# Nanobody variants against a bacterial damage-inducible protein

A tyrosine on a strand near the N terminus marks this site on the target, a bacterial damage-inducible protein. In the starting model, all three complementarity-determining regions (CDRs) of a nanobody binder meet it.

Target sequence: MLIPSYTKQFAKDLKKMLKRGKSDEKIKRVIRKLINKERLEARYKNHRLLGNYKNRRECHIEPDWLLIYKIMENEIIFERTGTHSDLFE

Starting nanobody: EVQLVESGGGLVQPGGSLTLSCAASGFAVEDYVMAWYRQAPGKKRELVAAIMMLDFTDYMDSVKGRFTISRDNAKNSVYLQMNSLRAEDTAVYYCARFSHGPPSDISWGQGTLVTVSS

Here is the predicted structure of the unmutated complex.
């Protein structure tokens, strides 16, 4: 089990997505798999990020609902979540 | 300012149950990842259970199905319900708060001793 944490911005991002009507159960399912080092299925499109996001990863909770996180030694840090527009504009 | 005060430890027979409590002050428990760690003599401190936003929970494999982490936001407290206790559960149990990262820092309580013995 990885030691989980999240940034203040992640908490704000998540509240915004839930206010938009997104399912907390969908993101919980993904977070549980990540914390337990379980393989993500191909539909989650899990991949490494480059450039300013070096050592970060991205996966898709839904086609336009992203989760950005960083894995260090024995920790996982949830940094951002939201749409492509929310995160990359 | 941040304070974590554990209670509820004690001596219990194998198969017994205990409820650990962690009273928090200086912050709201609902805003942070909260966890229980334990440290047995001569061993490293290990993560036992964690509770996150939306009451998402997770557990180390050896306690899954026997321990339940929970929180009461009105009392600003976190709990660990320990059932079906075994001798290997003997340890000092610590309440922990993870800071918002990065980097993550951990705030610790003083610990409460749980002894499981015949």

All structures and outcomes here come from computational prediction, and none from an assay. Each round mutates the incumbent, the best binder so far, and is judged against it. Numbering is sequential along each chain.

## CDR2 and the target helices

Round 1 tests p.Met53Leu in CDR2, where methionine touches target Tyr6, Ala11, Leu14 and Lys15. The binder is predicted to bind about as well as before, so methionine stays. Leucine trades target Lys15 for Phe10, suggesting that either nonpolar side chain suits this patch.

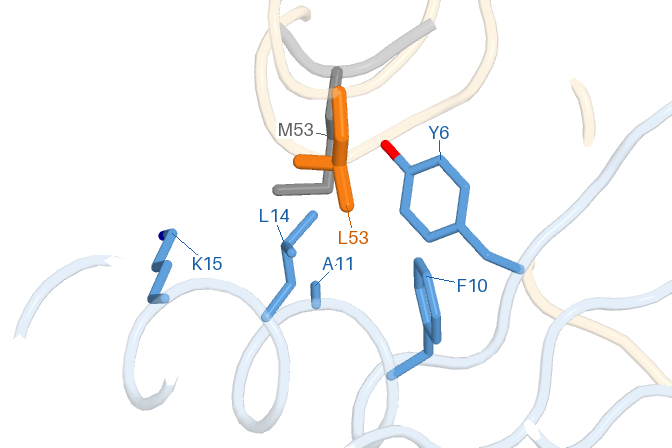
The p.Met53Leu site, with the old side chain gray, the new one orange, and target Tyr6, Phe10, Ala11, Leu14 and Lys15 blue. In every panel, a dashed line is a polar contact in that particular model; the text counts only contacts that most of the models share.

Round 2 makes p.Asp58Val in CDR2, where aspartate touches target Met1 and hydrogen-bonds to Asn36. Predicted binding far surpasses that of the incumbent, and the mutation is kept. Valine lies against target Met1 and Ile35, whose nonpolar side chains probably favor a compact hydrocarbon over a carboxylate. Binder Met53 also reaches target Phe10, and binder His100 hydrogen-bonds to the target Tyr6 backbone.

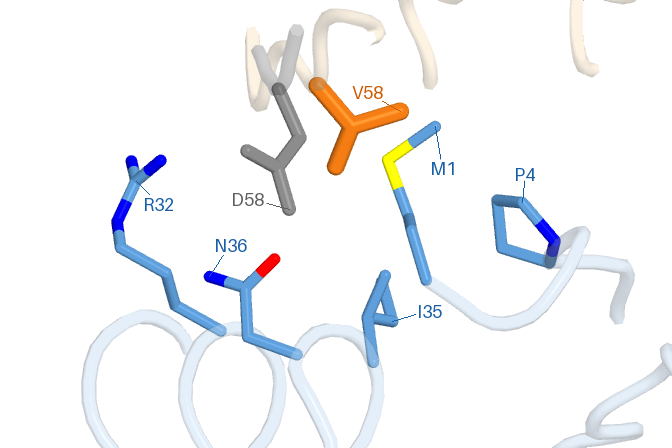
The p.Asp58Val site with target Met1, Ile35 and Asn36.

## CDR3, CDR2 and the N-terminal strand

Round 3 introduces p.His100Tyr in CDR3, where histidine makes that bond and touches target Tyr6, Thr7 and Lys8. In the model, the variant is probably indistinguishable from the incumbent, which stays. Tyrosine keeps these neighbors without the hydrogen bond, so the bond appears dispensable.

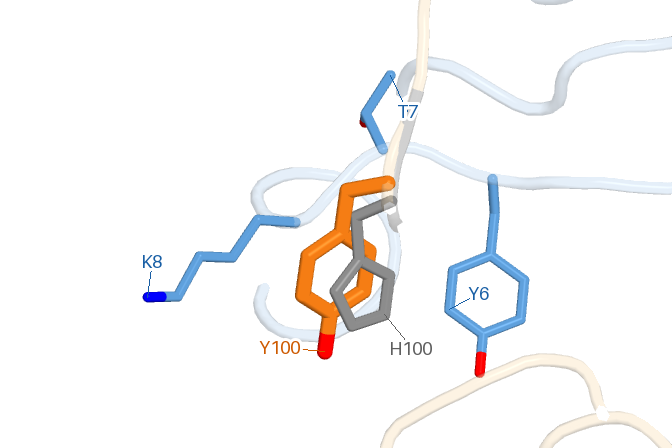
The p.His100Tyr site with target Tyr6, Thr7 and Lys8.

Round 4 combines p.Leu54Glu + p.His100Ala, replacing the same histidine and a CDR2 leucine that touches target Leu14, Leu18 and Lys28, with a backbone hydrogen bond to the last. Computed binding ends up about as before, and neither mutation is kept. Glutamate retains only target Leu18, and alanine only Tyr6. New contacts may compensate: binder Phe98 meets target Pro4, and binder Ser104 hydrogen-bonds to target Glu75.

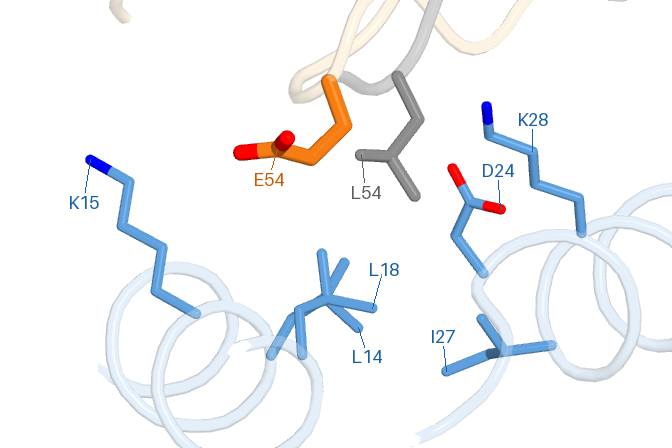
The p.Leu54Glu site with target Leu14, Leu18 and Lys28.

Round 5 tests p.Val58Tyr + p.Gly101Tyr, where valine contacts target Met1 and Ile35 and the CDR3 glycine grazes Tyr6 and Thr7. Predicted binding trails that of the incumbent. The pose shifts, binder Tyr58 loses target Ile35, and binder His100 loses its hydrogen bond. Binder Tyr101 touches target Thr7 and Ile77 and bonds backbone to backbone with Tyr6. Added bulk may displace the binder, but neither mutation can be singled out.

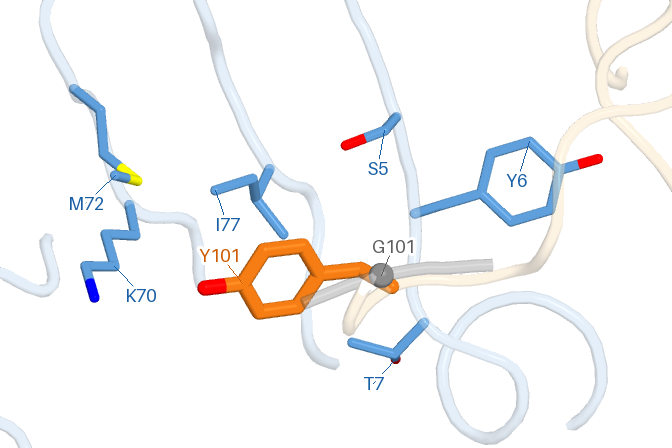
The p.Gly101Tyr site with target Tyr6, Thr7 and Ile77.

Round 6 makes p.Phe98Ile in CDR3, where phenylalanine rests against target Ile3. The prediction flags the variant as probably far tighter, and it becomes the incumbent. Isoleucine keeps that contact, while binder Pro102 reaches target Ile77 and binder Ser104 hydrogen-bonds to target Glu75. The smaller side chain may let CDR3 settle against the strands.

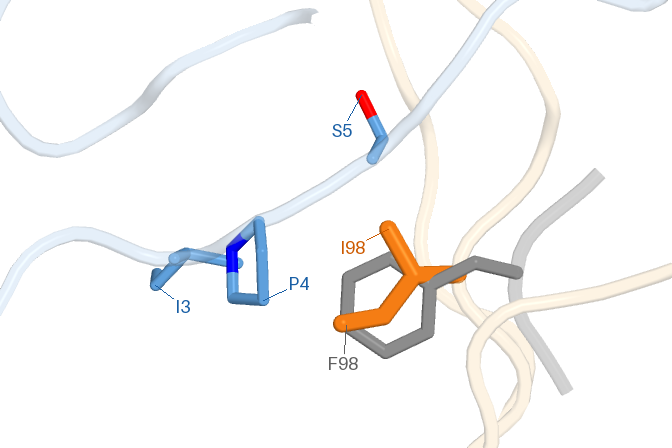
The p.Phe98Ile site with target Ile3, Pro4 and Ser5.

Round 7 introduces p.His100Asp, where histidine now touches target Tyr6 and Lys8 and bonds to the Tyr6 backbone. The binder is predicted to bind worse. Aspartate only skims the target. Since tyrosine and, in a pair, alanine are tolerated in an earlier background, the cost of stripping water from a charge is a likelier cause than the lost bond.

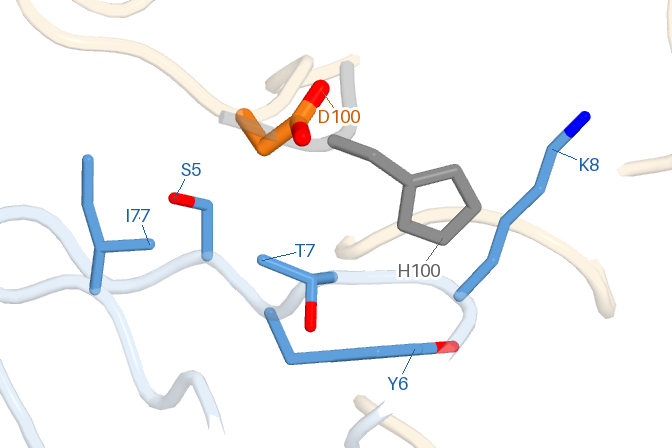
The p.His100Asp site with target Tyr6, Thr7 and Lys8.

## CDR2, CDR1 and the surface around target Arg32

Round 8 tests p.Thr57Glu in CDR2, where the threonine backbone hydrogen-bonds to target Arg32. Modelled binding falls behind that of the incumbent. Glutamate scarcely reaches the arginine despite their opposite charges, and binder Met52 moves from target Pro4 to Phe78. The lost hydrogen bond may contribute.

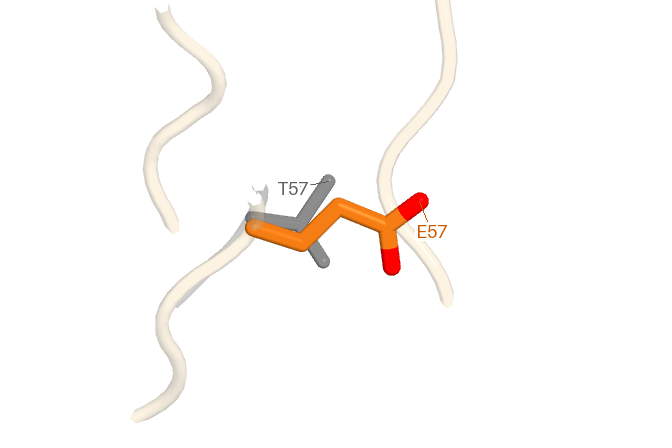
The p.Thr57Glu site, with no target residue near enough to draw.

Round 9 combines p.Phe56Tyr + p.Thr57Trp, replacing that threonine and a CDR2 phenylalanine lying against target Lys28, Ile31, Arg32 and Ile35. In the model, the variant is probably looser than the incumbent. Tryptophan keeps the backbone bond and touches target Arg32, but tyrosine leaves Arg32 and Ile35 for Leu14, Asp24 and Ile27. Binder Leu54 loses target Leu18 and Lys28. This rearrangement plausibly explains the result, though either mutation could drive it.

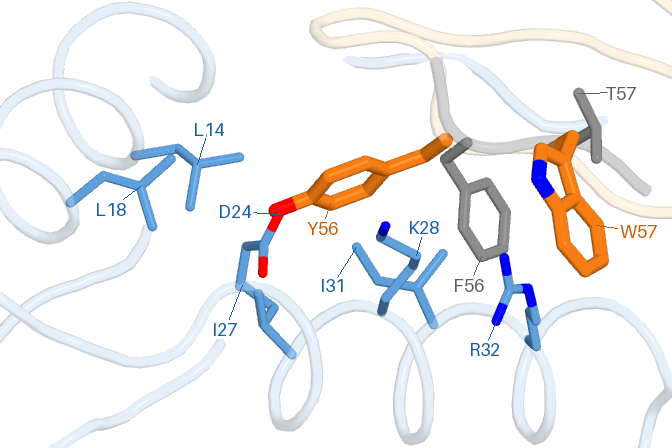
The p.Phe56Tyr + p.Thr57Trp sites with target Asp24, Lys28, Ile31 and Arg32.

Round 10 makes p.Tyr59Arg in CDR2, where tyrosine only brushes target Met1. Predicted binding ends up much as before, and tyrosine stays. Binder Leu47, in the framework, gains target Ile3, but arginine remains peripheral, which probably explains the tolerance.

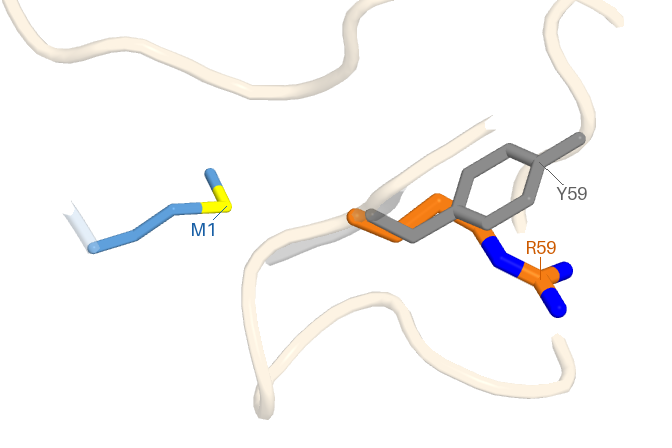
The p.Tyr59Arg site with target Met1.

Round 11 tests p.Asp31Leu + p.Phe56His, where the CDR1 aspartate bonds through its backbone to target Tyr6 and phenylalanine covers the helix around target Ile31 and Ile35. Computed binding trails the incumbent's by a wide margin. Leucine keeps the backbone bond, whereas histidine abandons both isoleucines, touching target Lys28 and hydrogen-bonding to Asp24. Binder Leu54 and His100 lose their hydrogen bonds. A polar ring leaving a nonpolar patch is the likely cause, although it is not tested alone.

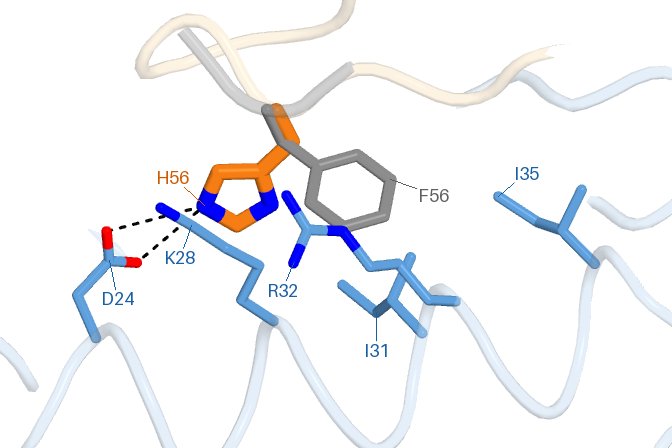
The p.Phe56His site with target Asp24, Lys28, Ile31 and Ile35.

## The loops surrounding target Tyr6

Round 12 introduces p.Val33Leu in CDR1, where valine sits against target Pro4 and Tyr6. The prediction marks the variant as probably far looser than the incumbent. Leucine retains only Pro4, binder Asp31 loses its bond to target Tyr6, and binder Ile98 loses target Ile3. The longer side chain may wedge the loops away from the strand.

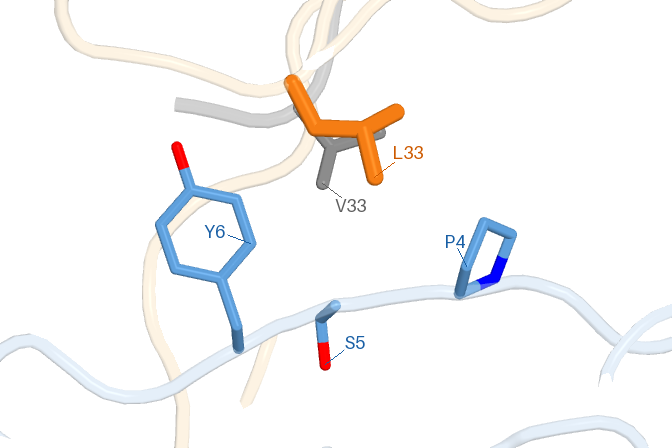
The p.Val33Leu site with target Pro4, Ser5 and Tyr6.

Round 13 combines p.Met53Leu + p.Pro102Asp, where methionine touches target Tyr6, Phe10, Ala11 and Leu14 and the CDR3 proline touches target Ile77. The binder is predicted to bind better, and both mutations are kept. Leucine holds the same partners, while aspartate only grazes target Ser5. Among other shifts, binder Ser99 gains a backbone hydrogen bond to target Ser5, binder Leu47 replaces Ile98 against target Ile3, and binder His100 loses its bond. Round 1 hints that leucine alone does little, so CDR3 reshaping may be responsible, but the backgrounds differ.

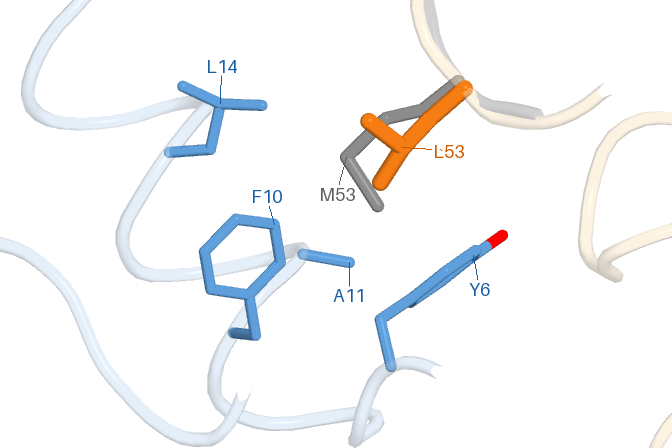
The p.Met53Leu site with target Tyr6, Phe10, Ala11 and Leu14.

Round 14 tests p.Asp31Phe, where the aspartate backbone bonds to target Tyr6. Predicted binding resembles that of the incumbent, which stays. Phenylalanine preserves the bond, presumably because it needs no particular side chain.

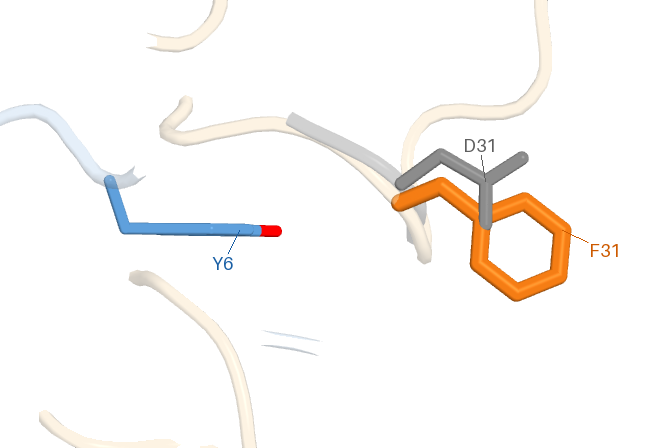
The p.Asp31Phe site with target Tyr6.

Round 15 makes p.Leu53Ile, where leucine contacts target Tyr6, Phe10, Ala11 and Leu14. Modelled binding is probably indistinguishable from the incumbent's, so leucine remains. Isoleucine loses target Phe10, while binder Met52 gains target Pro4 and the binder Asp102 backbone bonds to target Ser5. These changes may offset one another.

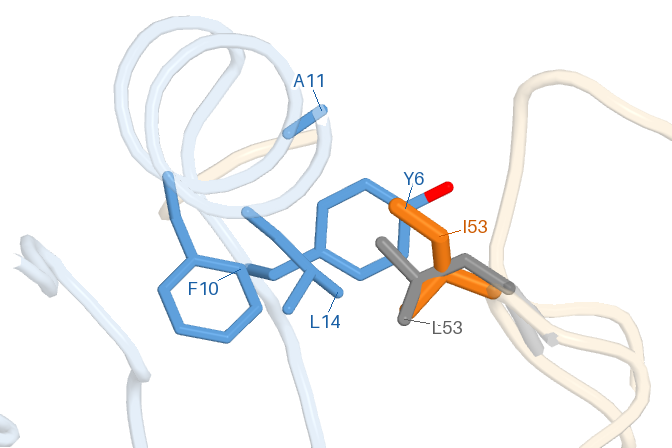
The p.Leu53Ile site with target Tyr6, Phe10, Ala11 and Leu14.

Round 16 introduces p.Ser99Asp in CDR3, where the serine backbone bonds to target Ser5. The binder is expected to bind about as well as before, and serine stays. Aspartate makes the same bond, suggesting that the side chain contributes little.

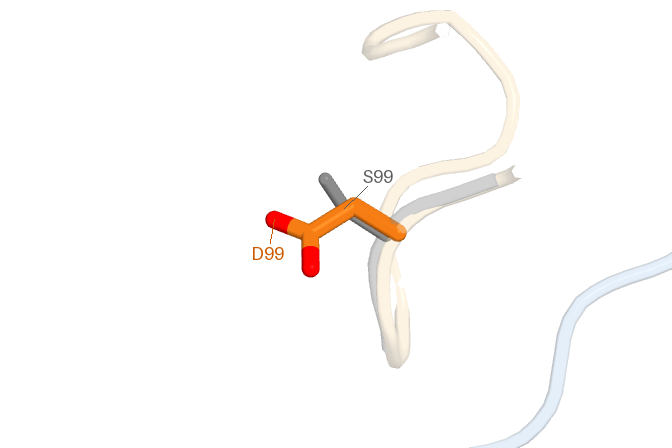
The p.Ser99Asp site, with no target residue near enough to draw.

Round 17 tests p.Asp31Met, again at the backbone link to target Tyr6. Computed binding resembles the incumbent's, and aspartate is retained. The link persists with methionine, consistent with a main-chain role.

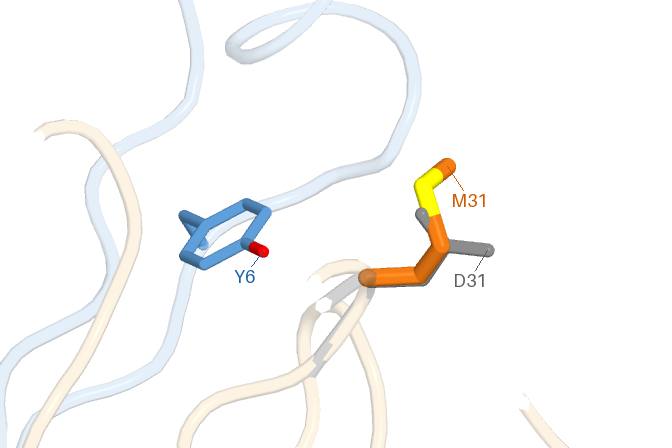
The p.Asp31Met site with target Tyr6.

## The whole interface

The best design, from round 13, carries p.Met53Leu + p.Asp58Val + p.Phe98Ile + p.Pro102Asp. Its interface is modelled with confidence, and it is predicted to bind far better than the start.

Final nanobody: EVQLVESGGGLVQPGGSLTLSCAASGFAVEDYVMAWYRQAPGKKRELVAAIMLLDFTVYMDSVKGRFTISRDNAKNSVYLQMNSLRAEDTAVYYCARISHGDPSDISWGQGTLVTVSS

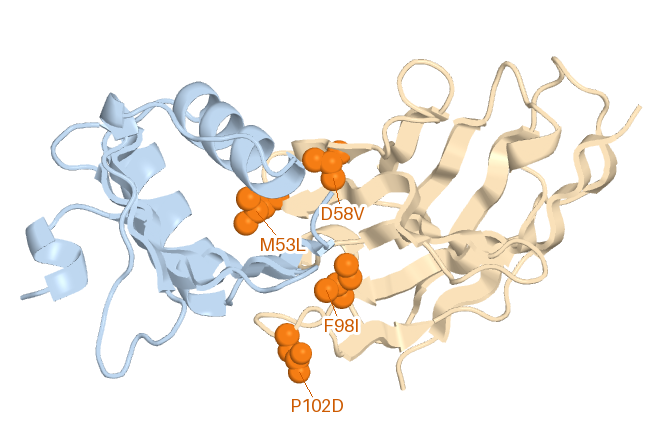
The final complex, with the target pale blue, the binder pale orange and side chains that differ from the start as orange spheres.

The predictions favor a binder with closely fitted nonpolar side chains: Val58 against target Met1 and Ile35, Val33 against target Pro4 and Tyr6, and Phe56 over target Ile31 and Ile35. Binder position 53 accepts methionine, leucine or isoleucine beside target Leu14. In CDR3, isoleucine is preferred to phenylalanine at 98, and Asp102 is favored in company with Leu53. Binder positions 31, 99 and 101 hold target Ser5 and Tyr6 through backbone hydrogen bonds, and the first two tolerate other side chains.

The predictions disfavor leucine at binder position 33 and acidic residues at 57 or 100. Paired mutations that put polar rings at 56, or tyrosines at both 58 and 101, also fare poorly.